The target is an EF hand repeat-containing protein from Pseudanabaena.

Target sequence: MGLESADKGVLMAEFKELDKDGSGYLSRDELKYALTRLYENIDLKLTDADIQSLLNQADKNKDGKIQIEEFMTLI

Starting nanobody (VHH), numbered sequentially along the chain: QVQLVESGGGLVQAGDSLRLSCAASGRTSSILKMGWFRQAPGKERERVASILWTGGITDYADSVKGRFTISRDNAKRTLYLQMNTLKPEDTAVYYCAAALYSATLYWGQGTQVTVSS

Folding the sequences together gives this model.
Amino acid sequence: MGLESADKGVLMAEFKELDKDGSGYLSRDELKYALTRLYENIDLKLTDADIQSLLNQADKNKDGKIQIEEFMTLI
Amino acid sequence: QVQLVESGGGLVQAGDSLRLSCAASGRTSSILKMGWFRQAPGKERERVASILWTGGITDYADSVKGRFTISRDNAKRTLYLQMNTLKPEDTAVYYCAAALYSATLYWGQGTQVTVSS
């Protein structure tokens, strides 16, 4: 797992912080906020279109709830 | 660790085309987004084009829209930049960049593109 596992661990920790009720889900707004904030300060920023694409891929059943574990497998 | 190696640069005349390649190796499964940047002497590095690795969403700087096309070959983990209708102001060192899901950013060593009038 090495570096790849550690990279996903950073993302998982951020998502768990947003999941205050421990449900294992994020809203689309929560995921958008996290992605925007995480990548805001690097030169290769996520655009609005990038974020929408990631949200649509993560929200497969279109109910506005993103399962954290399922999103982590997407990436 | 991800390693990025650019190739395809050179000296060309205004109006010519070039295709740049960027081979990614190492732990490439964590790549979220890749892009091309360029830096001319005495100027700050600027974004040229980018592509979201999953889903293929592209974005371009206004100065290159309609002339440059970014693309990828997922099986080869290779990023491309097709540069058409080159102008002297496109002269720069072109850098490949990869952002991982951790927001870690890796850069290649750069490839020189020189466009003479």

All structures and effects on binding described here are computed predictions, and none has been tested by experiment.

## Variant 1: L105E

L105E, in CDR3, is predicted to boost binding. The leucine rests against target L44, whereas the glutamate lies along target I42 and D43 and hydrogen bonds to the backbone of D43 and L44. Binder A97 also gains contact with L44. The new backbone bonds plausibly outweigh the cost of placing a negative charge near D43. This variant becomes the template, the best design so far, on which further edits are made.

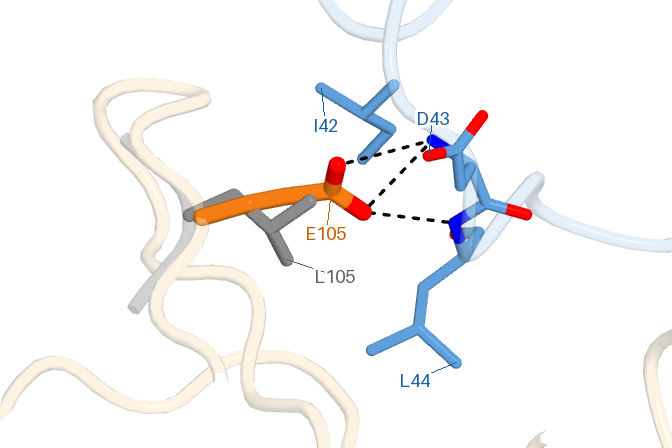
L105E beside target I42, D43 and L44, with the old side chain in gray, the new one in orange and target residues in blue. Here and below, any dashes link polar atoms that lie close in one sampled model; a bond that most other predictions lack is treated as absent in the text.

## Variant 2: I57Y

I57Y, in CDR2, leaves predicted binding about the same. The isoleucine touches A49 and S53 on a target helix, and the tyrosine keeps only A49. Elsewhere, binder R27 gains a salt bridge to target D7, while binder D59 loses target T47. These changes may offset one another, and the template keeps I57.

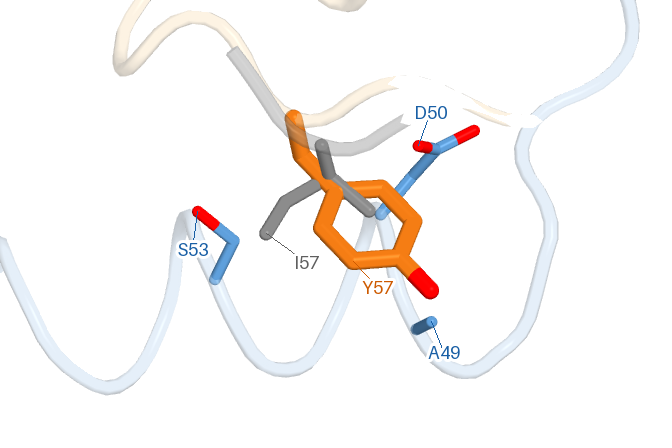
I57Y with target A49, D50 and S53.

## Variant 3: S29N

With S29N in CDR1, the design ranks level with the template. Neither serine nor asparagine engages the target consistently here, which probably explains why the exchange matters little. The edit is not kept.

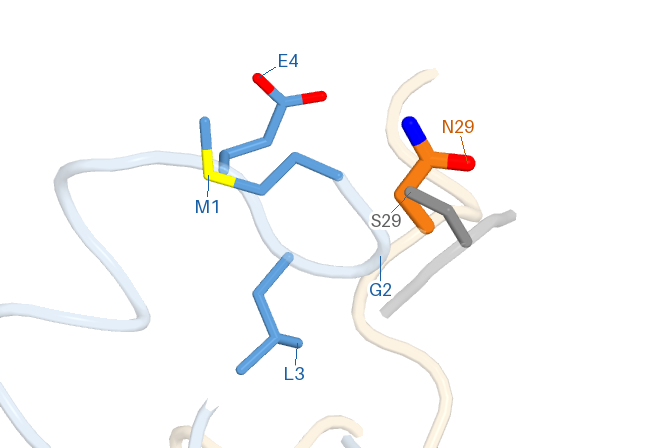
S29N near target M1, G2, L3 and E4.

## Variant 4: L52F

The CDR2 edit L52F is expected neither to help nor to hurt. Phenylalanine preserves the leucine's contacts with target D50 and L54 and extends to S53, while binder D59 loses target T47. The helix surface appears to accept the ring without net benefit, so L52 stays.

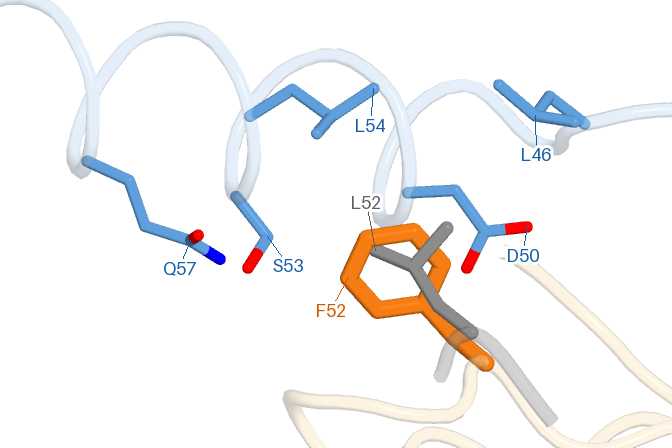
L52F with target L46, D50, S53, L54 and Q57.

## Variant 5: G55T, S102V, A103V

Predicted binding is weaker when G55T in CDR2 is combined with S102V and A103V in CDR3. T55 gains a hydrogen bond to target S53, and V103 adds target L38 to the alanine's contact with Y39. However, V102 sits against target D7 without the serine's hydrogen bond, and binder A97 loses target L44. Replacing a hydroxyl with a nonpolar group beside a carboxylate is a plausible cost, although no edit is isolated. All three are discarded.

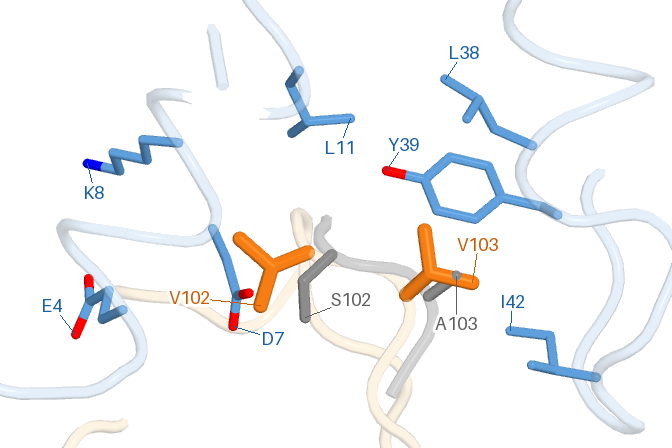
A103V and S102V among target residues including D7, L11, L38 and Y39.

## Variant 6: A98G

A98G, in CDR3, makes no appreciable difference to the ranking. Alanine and glycine both only graze target L44, so the methyl group seems to contribute little to the interface. The template is unchanged.

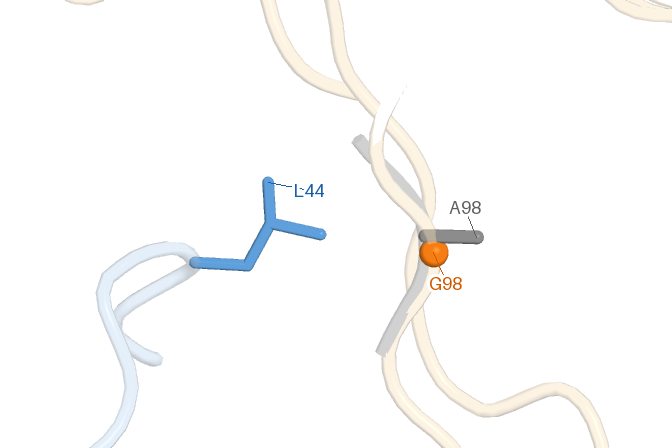
A98G beside target L44.

## Variant 7: A99L, L100R, Y101W

Together, the CDR3 edits A99L, L100R and Y101W are expected to help. L99 reaches target Y39 and I42 as well as L44, which the alanine already touches. R100 replaces a marginally engaged leucine and forms salt bridges with target E4 and D7. W101 retains the tyrosine's contacts with target L11 and I75 and its backbone hydrogen bond to Y39, and adds target L54 and F71.

Both broader hydrophobic coverage and charge pairing could contribute, but this variant cannot separate them. It becomes the template, with E105 carried along.

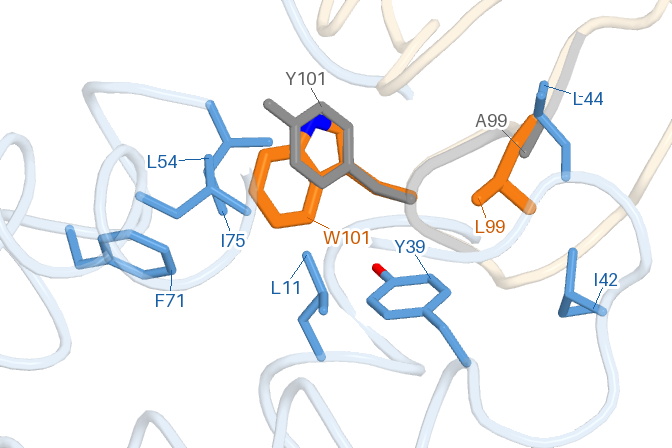
Y101W and A99L with target L11, Y39, I42, L44, L54, F71 and I75.

## Variant 8: S29W, M34V, W101Y

The combination of S29W and M34V in CDR1 with the reversion W101Y ranks lower. W29 gains contact with target M1 and a hydrogen bond to E4, while binder position 34 remains peripheral. Y101 keeps target I75 and the backbone bond to Y39 but gives up L11, L54 and F71. CDR2 also loses interactions with target S53, L54 and Q57. These losses may outweigh the gains at the target's N-terminus, and the edits are dropped.

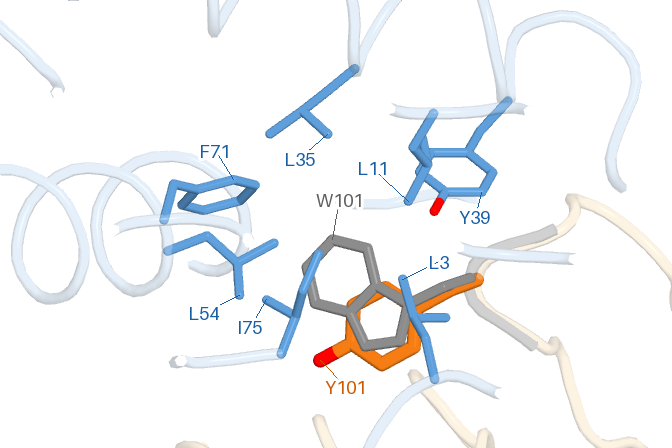
W101Y among target residues including L11, Y39, L54, F71 and I75.

## Variant 9: S29R

Predicted binding is essentially unchanged by S29R. The serine lies at the fringe of target E4, and the arginine finds no lasting partner despite its complementary charge. Proximity to an acidic residue does not guarantee a salt bridge. The template retains S29.

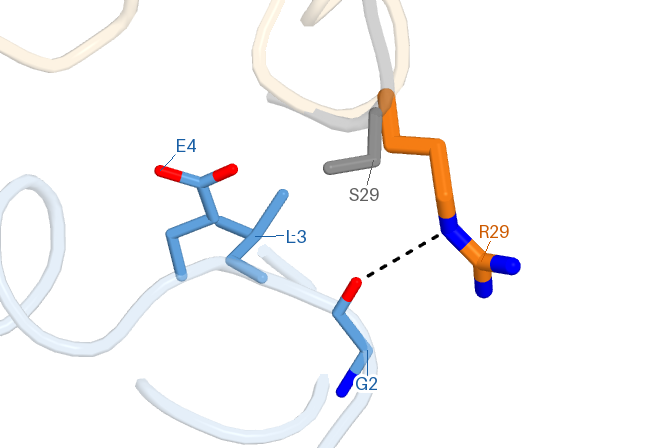
S29R near target G2, L3 and E4.

## Variant 10: L99V

L99V ranks about equal to the template. The shorter valine maintains contact with target I42 and L44 but no longer reaches Y39, suggesting that the Y39 contact is dispensable at this position. L99 is retained.

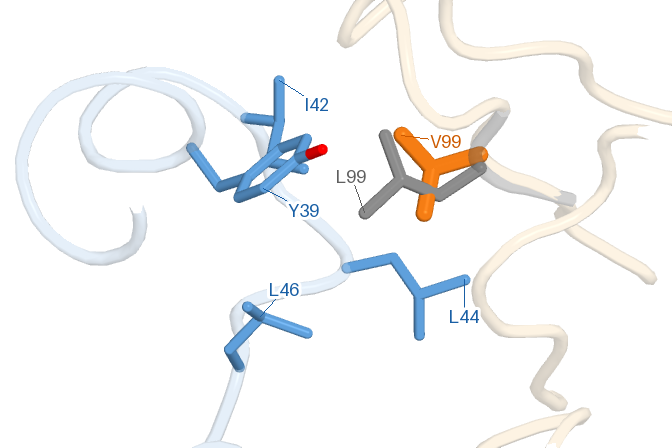
L99V with target Y39, I42, L44 and L46.

## Variant 11: S29M, L32I, G35S

The CDR1 edits S29M, L32I and G35S are predicted to diminish binding sharply. M29, like the serine, only brushes target E4. I32 keeps target Y39 and L46 but loses L54. S35 comes up against target L44, as do binder E105 and W107, while binder K33 loses L44 and binder D59 loses target T47.

A polar hydroxyl beside L44 or a branched isoleucine in the loop might disturb the fit, but the contacts do not clearly account for so large a drop. None of the edits is kept.

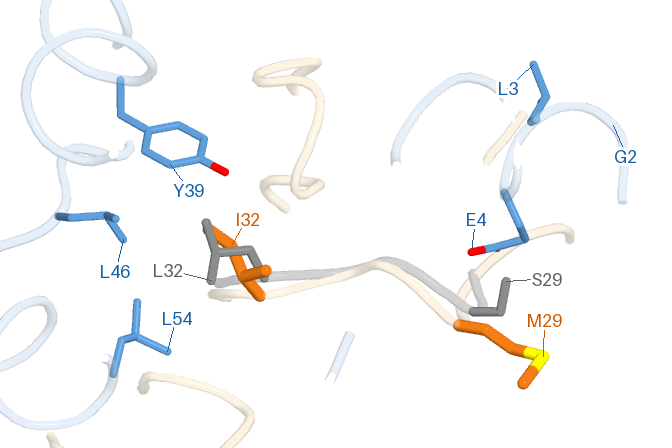
L32I and S29M among target residues including E4, Y39, L46 and L54.

## Variant 12: R27Y, S30L, W101F

R27Y and S30L in CDR1, made together with W101F, are expected to hurt. Y27 lies against target L3 and E4 but cannot form the arginine's salt bridge to E4. L30 gains contact with target I75 and places a nonpolar group against D7. F101 holds target L11, I75 and the backbone bond to Y39, but loses L54 and F71. The missing charge pair and the smaller ring are both candidate causes, and the template stands.

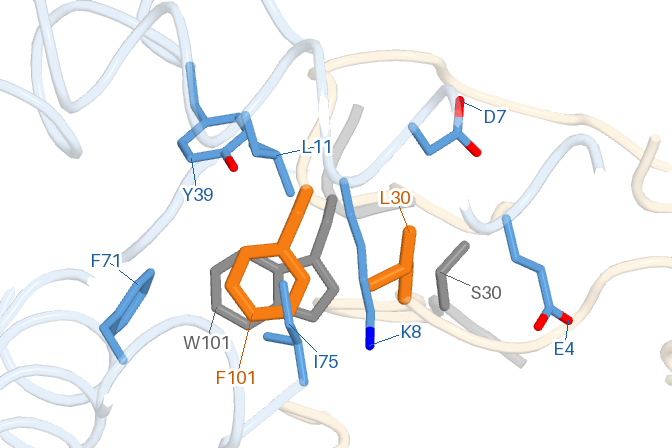
W101F and S30L among target residues including D7, L11, Y39, F71 and I75.

## Variant 13: S29G

S29G has a neutral effect on predicted binding and is not adopted. Glycine and serine are both only marginally in contact with target E4, consistent with this side chain doing little in the current template.

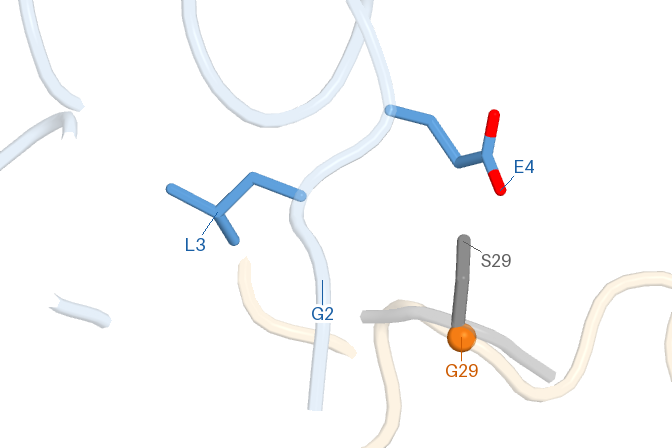
S29G near target G2, L3 and E4.

## Variant 14: R27Q, S29Y, L52N

Predicted binding is much weaker with R27Q, S29Y and L52N. Q27 loses the salt bridge to target E4, and neither it nor Y29 settles against the target. N52 hydrogen bonds to target D50 but gives up the leucine's hydrophobic contact with L54. Binder T54 also loses its bond to target Q57, and binder I57 parts from target S53. Loosening CDR1 and CDR2 at once may explain the size of the effect. The variant is set aside.

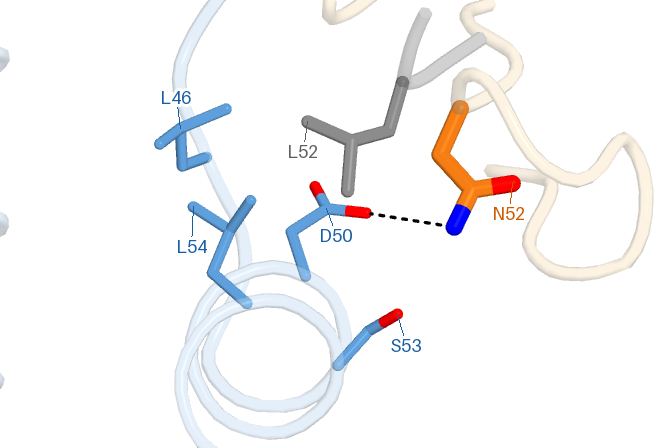
L52N with target L46, D50, S53 and L54.

## Variant 15: S30T, G35A, S50G

Combining S30T and G35A in CDR1 with S50G in CDR2 leaves the ranking about where it was. T30 engages target E4 and hydrogen bonds to D7, which the serine only skims. A35 makes firmer contact with target L44, while G50 loses a faint one. Binder K33 gains target L46, but binder F37 loses target D43, and binder D59 approaches the like-charged target D50. Gains and costs appear to balance, and the template is retained.

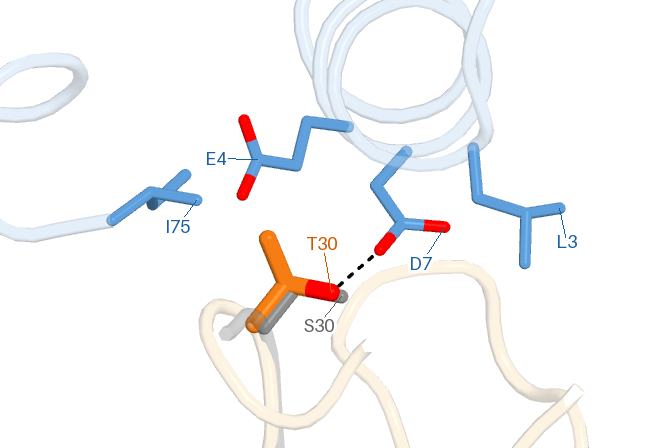
S30T with target L3, E4, D7 and I75.

## Variant 16: R100E, W101Y, E105L

R100E, together with the reversions W101Y and E105L, ranks lower. E100 exchanges salt bridges to target E4 and D7 for a negative charge near D7. Y101 loses target L54 and F71. L105 touches target I42 and L44 but cannot supply the glutamate's hydrogen bonds to the target backbone. Each edit removes interactions that accompanied an earlier gain, so any could contribute. None is carried forward.

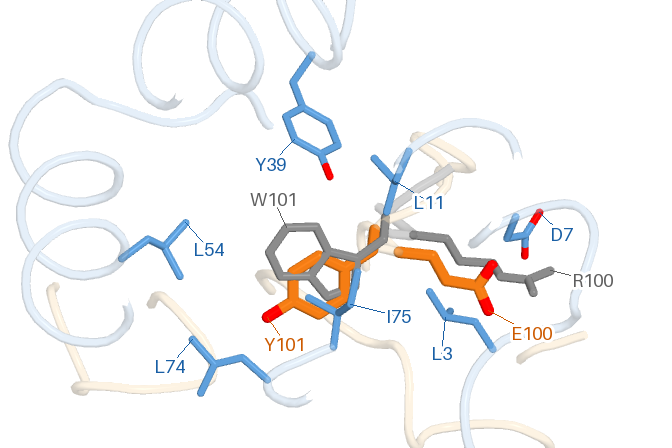
W101Y and R100E among target residues including D7, L11, Y39, L54 and I75.

## Variant 17: K33A

K33A, in CDR1, is predicted to diminish binding. The lysine lies along target L44, hydrogen bonds to the backbone of K45 and forms a salt bridge with D50. Alanine scarcely reaches target L44 and L46. Because the edit stands alone, it suggests that a long, positively charged side chain suits this junction of loop and helix. K33 stays.

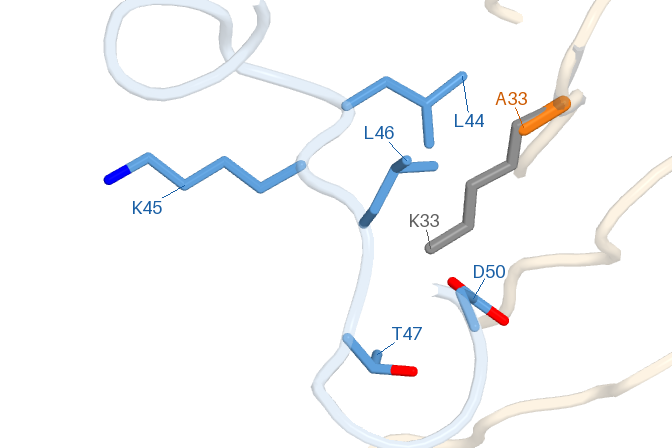
K33A with target L44, K45, L46, T47 and D50.

## Variant 18: L32A

With L32A in CDR1, predicted binding is stronger. The leucine touches target Y39, L46 and L54, whereas the alanine has no persistent contact, so the local interactions do not explain the gain. Elsewhere, binder S30 gains a hydrogen bond to the backbone of target E4, binder K33 reaches target L46, and binder T54 trades its bond to target Q57 for contact with target L54. Binder D59 loses target T47, and binder W101 loses target F71. Removing bulk may let the neighboring loops settle more favorably. This variant becomes the template.

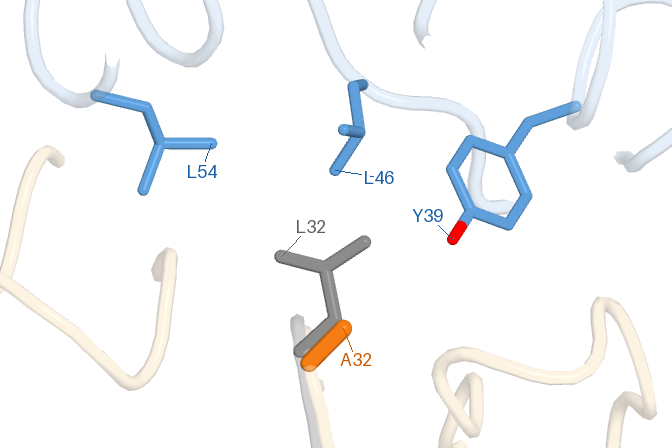
L32A with target Y39, L46 and L54.

## Final design

Variant 18 is the best design overall, carrying L32A, A99L, L100R, Y101W and L105E. It ranks far higher than the starting nanobody, and its interface is predicted with confidence.

Final sequence: QVQLVESGGGLVQAGDSLRLSCAASGRTSSIAKMGWFRQAPGKERERVASILWTGGITDYADSVKGRFTISRDNAKRTLYLQMNTLKPEDTAVYYCAALRWSATEYWGQGTQVTVSS

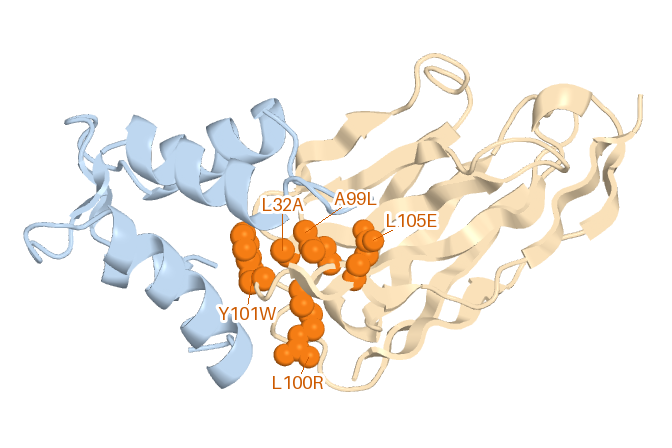
The whole final complex, with the target in pale blue, the binder in pale orange and side chains that differ from the start as orange spheres.

## What the predictions favor

The predictions favor a CDR3 that covers the target's hydrophobic surface. In the final model, binder W101 contacts target L3, L11, Y39, L46, L54 and I75. Every variant that reduces it to tyrosine or phenylalanine ranks lower, though always alongside other edits. Leucine and valine serve about equally at binder position 99, beside target L44, as do leucine and phenylalanine at position 52, beside target L54.

Around this surface, the favored side chains pair with the target's acidic residues and exposed backbone. Single edits support binder K33, which reaches target D50 and the K45 backbone, and binder E105, which bonds to the backbone of target D43 and L44. Support for a positive charge at binder position 100 and a hydroxyl at 102, both facing target D7, comes from combined edits. Binder framework residues F37, R45 and W107 also meet target D43, but are never varied.

At binder position 32, a small alanine is preferred to leucine despite its lack of direct contact, while single edits at 29, 57 and 98 offer no predicted gain. The clearest change to avoid is truncating binder K33. With less certainty, the predictions also disfavor a smaller ring at binder position 101, an acid at 100, a nonpolar residue at 102, a small polar residue at 52 and the loss of R27. S29M, L32I and G35S are strongly disfavored as a set, although the responsible edit is unresolved.